Our target is a PRC-barrel domain-containing protein from Streptomycetaceae, possibly just one domain of it: MMLFTQAQGLPVITADEAEPLGRVESLTIDAHTRSIACLRLSQAPKHAAAIAWDAVEAVGPDAVIVRSRTATDPGQNTFPTHHEALGRRVLTEDGTSHGTVKDIAFDNTTGQLRTLYTALGDIRGDRLLGLGSYAVVVRADPSLTKSPQP

We start from this 91-residue minibinder: MSYEELFAAMEEFMREYRERKRARGEELTEEELRGEVSSDDPEFRRLLDEFIEEYAEEGYSRIAIVLLMAAYSYISEELLDEYLARIRANQ

Every structure and binding effect here is a computed estimate that experiments would have to confirm.

The binder's fourth helix lies across the target's strands and loops. Its Ile63, Ala64 and Leu67 meet the target loop bearing Glu93 and Asp94, while its Leu68, Ala71 and Tyr72 cover the target strand from Leu129 to Leu131. From helix 1, Tyr3 and Phe7 reach target Leu129. From helix 5, Glu77 and Leu80 touch target Tyr134, and Glu77 forms a salt bridge with target Arg89. Each swap changes the binder, and each mutant is compared with the baseline, the best design so far.

Binder Ala71, in helix 4, rests against target Gly130 and Leu131. Does p.Ala71Tyr weaken the predicted interaction? Yes, it does, and we keep alanine. The mutant has no reliable pose to inspect, but a methyl group lying against a strand glycine probably leaves little room for a ring.

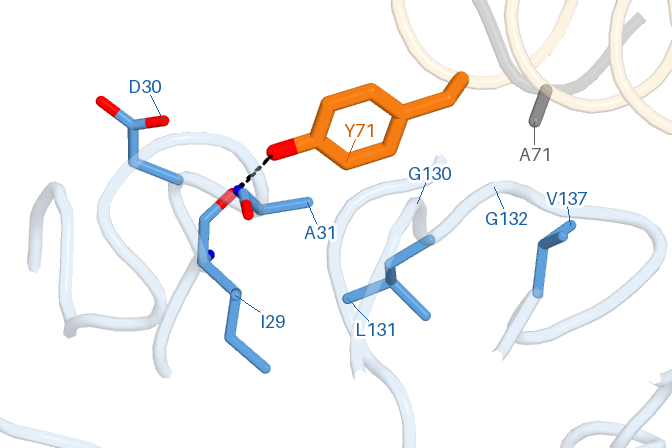
The p.Ala71Tyr swap near target Gly130, Leu131 and Gly132, with the old side chain gray, the new one orange and target residues blue. Here and below, any dashes link polar atoms that lie close in one sampled model; some don't hold up in repeat predictions, and the text doesn't count them.

On the same helix, Ala64 touches target Glu93, and their backbones share a hydrogen bond. Is p.Ala64His modelled as a tighter or a looser binder? Far looser, so the baseline stands. The mutant cannot be placed with confidence. Where two backbones come this close, a bulky imidazole may force them apart.

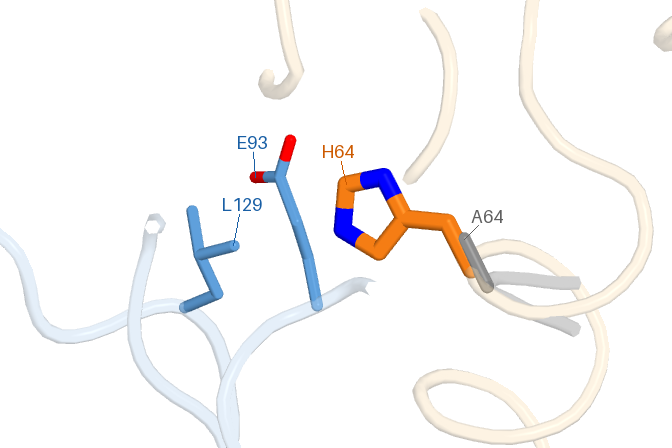
The p.Ala64His swap beside target Glu93 and Leu129.

Binder Tyr72, also in helix 4, contacts target His32 and Gly130 and hydrogen-bonds to the backbone of target Leu129. What should we expect from p.Tyr72Glu? Binding is predicted to improve, and this mutant becomes the baseline. Glu72 trades those contacts for a hydrogen bond to His32, which binder Phe7 now touches too. A carboxylate is a good acceptor for a histidine's NH, and that pairing may outweigh the lost ring.

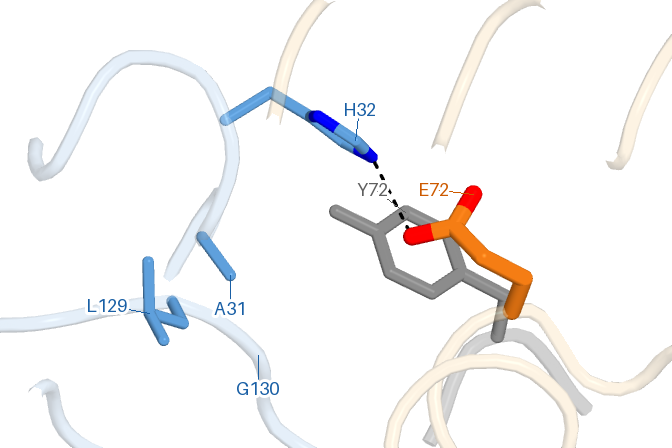
The p.Tyr72Glu swap with target His32, Leu129 and Gly130.

Leu68, on binder helix 4, nestles against target Leu129 and Val137. Is p.Leu68Ile tolerated without loss of predicted affinity? No, the computed loss is large, and leucine stays. No trustworthy pose emerges. Since the two residues are isomers, shape is the likely cause: isoleucine branches next to the backbone and may fit this hydrophobic patch poorly.

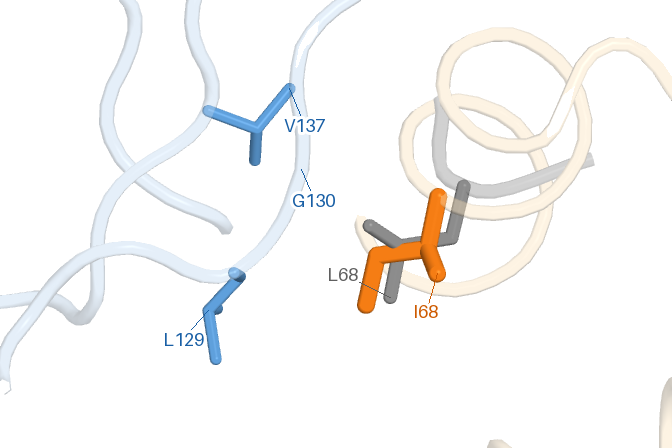
The p.Leu68Ile swap with target Leu129, Gly130 and Val137.

In helix 5, binder Leu80 leans on target Tyr134. Does p.Leu80Ala weaken the modelled interaction? No, it tightens, and we carry Ala80 forward. Alanine still touches Tyr134, and binder Asp81 gains a hydrogen bond to it. Binder Leu67 picks up packing with target Glu93 and Val137, though its backbone hydrogen bond to Tyr134 goes, as does binder Ala71's contact with that ring. Removing leucine perhaps lets the helices settle differently around the tyrosine.

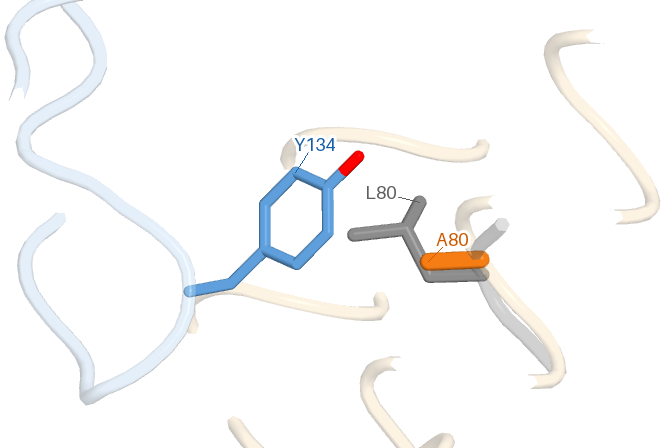
The p.Leu80Ala swap beside target Tyr134.

Return to binder Leu68, against target Leu129 and Val137. Is p.Leu68Phe predicted to bind more tightly or more loosely? Neither; it roughly matches the baseline, which we keep. Phenylalanine has the same partners, and the backbone of binder Met1 gains a hydrogen bond to target Arg139. A larger residue fits, which supports the idea that isoleucine's difficulty is its branching.

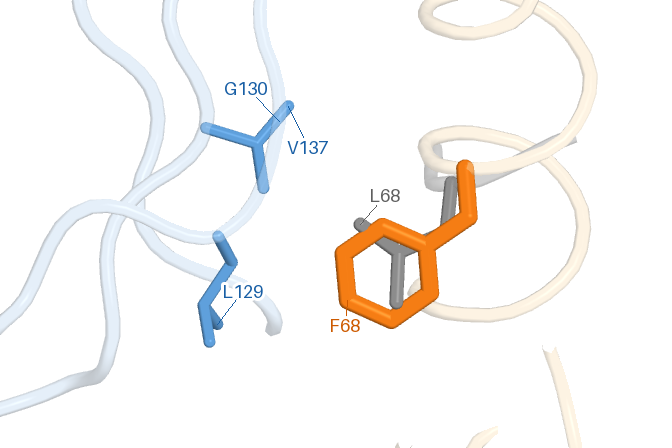
The p.Leu68Phe swap with target Leu129, Gly130 and Val137.

Binder Ala80 now touches target Tyr134. What outcome do we expect for p.Ala80Ile? Computed binding is comparable, so alanine remains. Isoleucine also lies against the ring. Small size alone therefore cannot explain the earlier gain; leucine's particular shape may be what suits this spot less well.

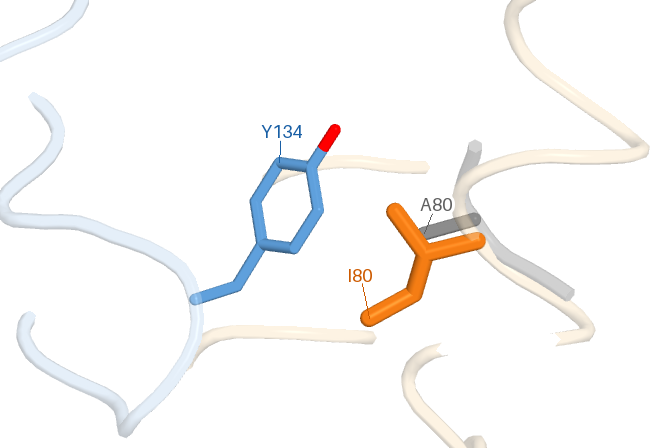
The p.Ala80Ile swap beside target Tyr134.

Near the end of helix 5, binder Arg88 only grazes target Gly95. Is p.Arg88Leu tolerated? Yes, with predicted affinity about unchanged, and we retain arginine. Leucine makes no lasting contact with the target, so this position probably lies too far out for its charge to matter much.

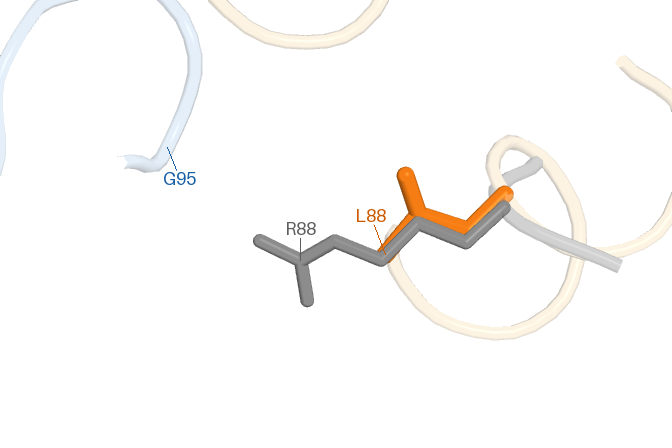
The p.Arg88Leu swap near target Gly95.

In the current baseline, Glu77 of helix 5 simply rests on target Tyr134. Does p.Glu77Asp weaken the computed interaction? No, it strengthens it, and Asp77 joins the baseline. Aspartate touches target Ser133 and Tyr134, hydrogen-bonding to the serine and to the tyrosine's backbone, while binder Asp81 gains packing against Tyr134. Being one methylene shorter seems to put the carboxylate where this loop offers donors.

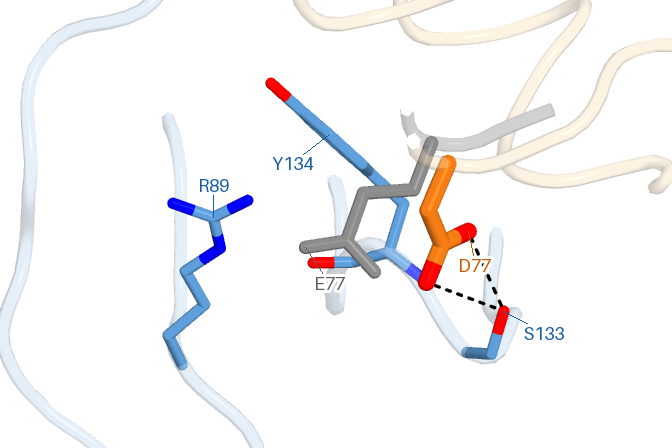
The p.Glu77Asp swap with target Arg89, Ser133 and Tyr134.

A helical turn away, binder Asp81 touches and hydrogen-bonds to target Tyr134. Is p.Asp81Glu tighter or looser in the prediction? Neither, and the baseline is unchanged. Glutamate preserves both interactions, suggesting that reach matters less here than at position 77.

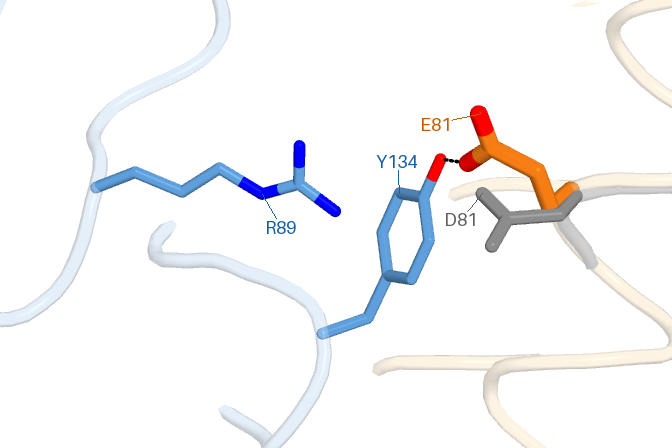
The p.Asp81Glu swap with target Arg89 and Tyr134.

Back in helix 4, binder Leu67 sits among target Glu93, Tyr134 and Val137. How is p.Leu67Phe expected to fare? Predicted binding is severely impaired, so we keep leucine. Without a dependable pose we can only infer the cause: a site bordered by two loops and a strand may not accommodate a rigid ring.

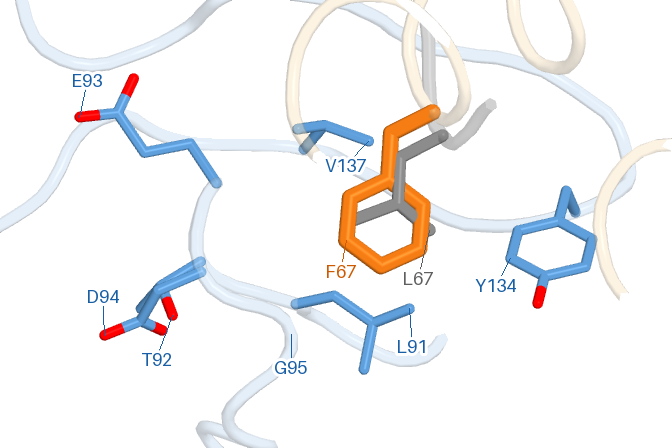
The p.Leu67Phe swap among target Leu91, Glu93, Tyr134 and Val137.

Binder Ala64 still lies against target Glu93, bonded backbone to backbone. Can it take p.Ala64Thr without losing modelled affinity? Yes, the estimate is about the same, and alanine stays. Threonine touches Glu93 and hydrogen-bonds to its backbone. Apparently there is room for a modest side chain, though not for histidine.

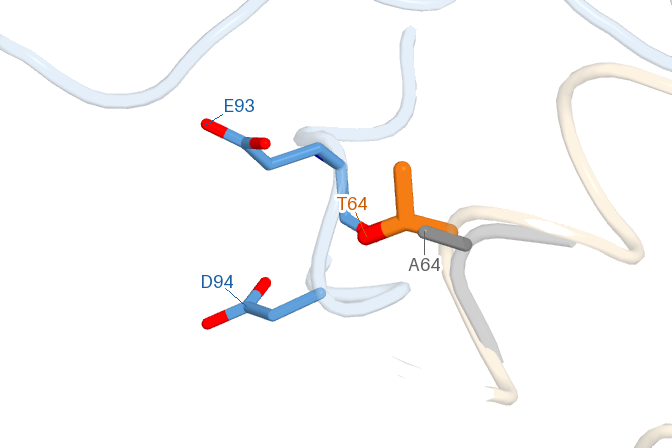
The p.Ala64Thr swap beside target Glu93 and Asp94.

Consider binder Ala71 again, against target Gly130 and Leu131. Does p.Ala71Trp weaken the predicted interaction? Yes, greatly, and the swap is dropped. The mutant's placement is uncertain, but as with tyrosine, its bulk plausibly holds the helix off the strand.

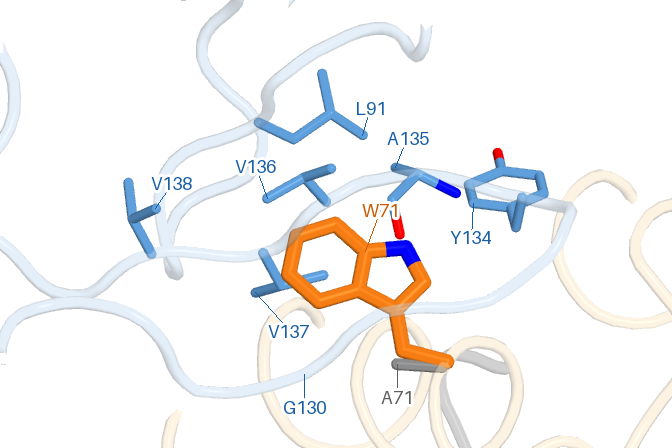
The p.Ala71Trp mutant laid onto the earlier design's pose, with target Gly130, Tyr134 and Val137.

In helix 1, binder Tyr3 contacts target Glu93 and Leu129 and hydrogen-bonds to the glutamate. Is p.Tyr3Leu computed to be tighter or looser? Looser, so tyrosine remains. Leucine keeps only the Leu129 contact, and binder Ala71 loses touch with target Leu131. Tyrosine probably serves both neighbours, offering a ring to the hydrophobic one and a hydroxyl to the acidic one.

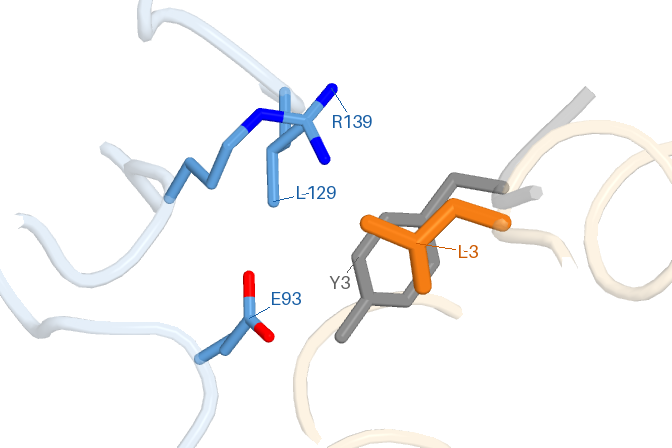
The p.Tyr3Leu swap with target Glu93, Leu129 and Arg139.

What do we expect from p.Ala71Lys, which puts a flexible, charged chain where the binder's alanine meets target Gly130 and Leu131? Predicted binding is much poorer, and alanine stays. No convincing pose is found. Burying a charge may add a penalty, but the feature lysine shares with tyrosine and tryptophan is size, so crowding is the simplest inference.

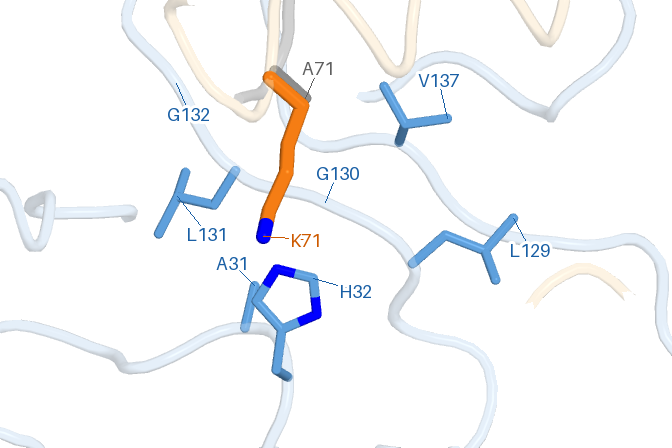
The p.Ala71Lys mutant laid onto the earlier design's pose, with target His32, Gly130 and Leu131.

The best design overall carries p.Tyr72Glu, p.Glu77Asp and p.Leu80Ala. Its interface is confidently modelled, and it is predicted to bind far better than the start.

Here is its sequence: MSYEELFAAMEEFMREYRERKRARGEELTEEELRGEVSSDDPEFRRLLDEFIEEYAEEGYSRIAIVLLMAAESYISDELADEYLARIRANQ

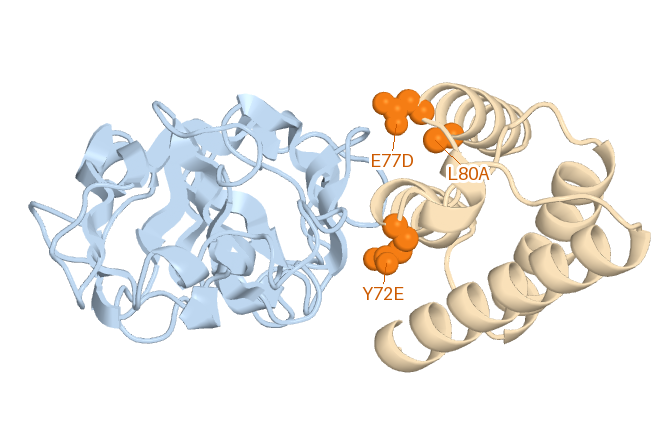
The whole final complex, with the target pale blue, the binder pale orange and the side chains that differ from the start as orange spheres.

So what does this target want from a binder? The predictions favor a closely fitted helix 4: alanine at 71 against target Gly130 and Leu131, alanine or threonine at 64 beside target Glu93, leucine at 67, and leucine or phenylalanine at 68 over target Leu129 and Val137. Around that core they favor well-placed hydrogen bonds, from binder Tyr3 to target Glu93, binder Glu72 to target His32, and binder Asp77 to target Ser133 and Tyr134. That tyrosine also accepts either acidic residue at binder position 81, and alanine or isoleucine in preference to leucine at 80. The predictions disfavor large side chains at 71, histidine at 64, phenylalanine at 67, isoleucine at 68, and trading Tyr3 for leucine.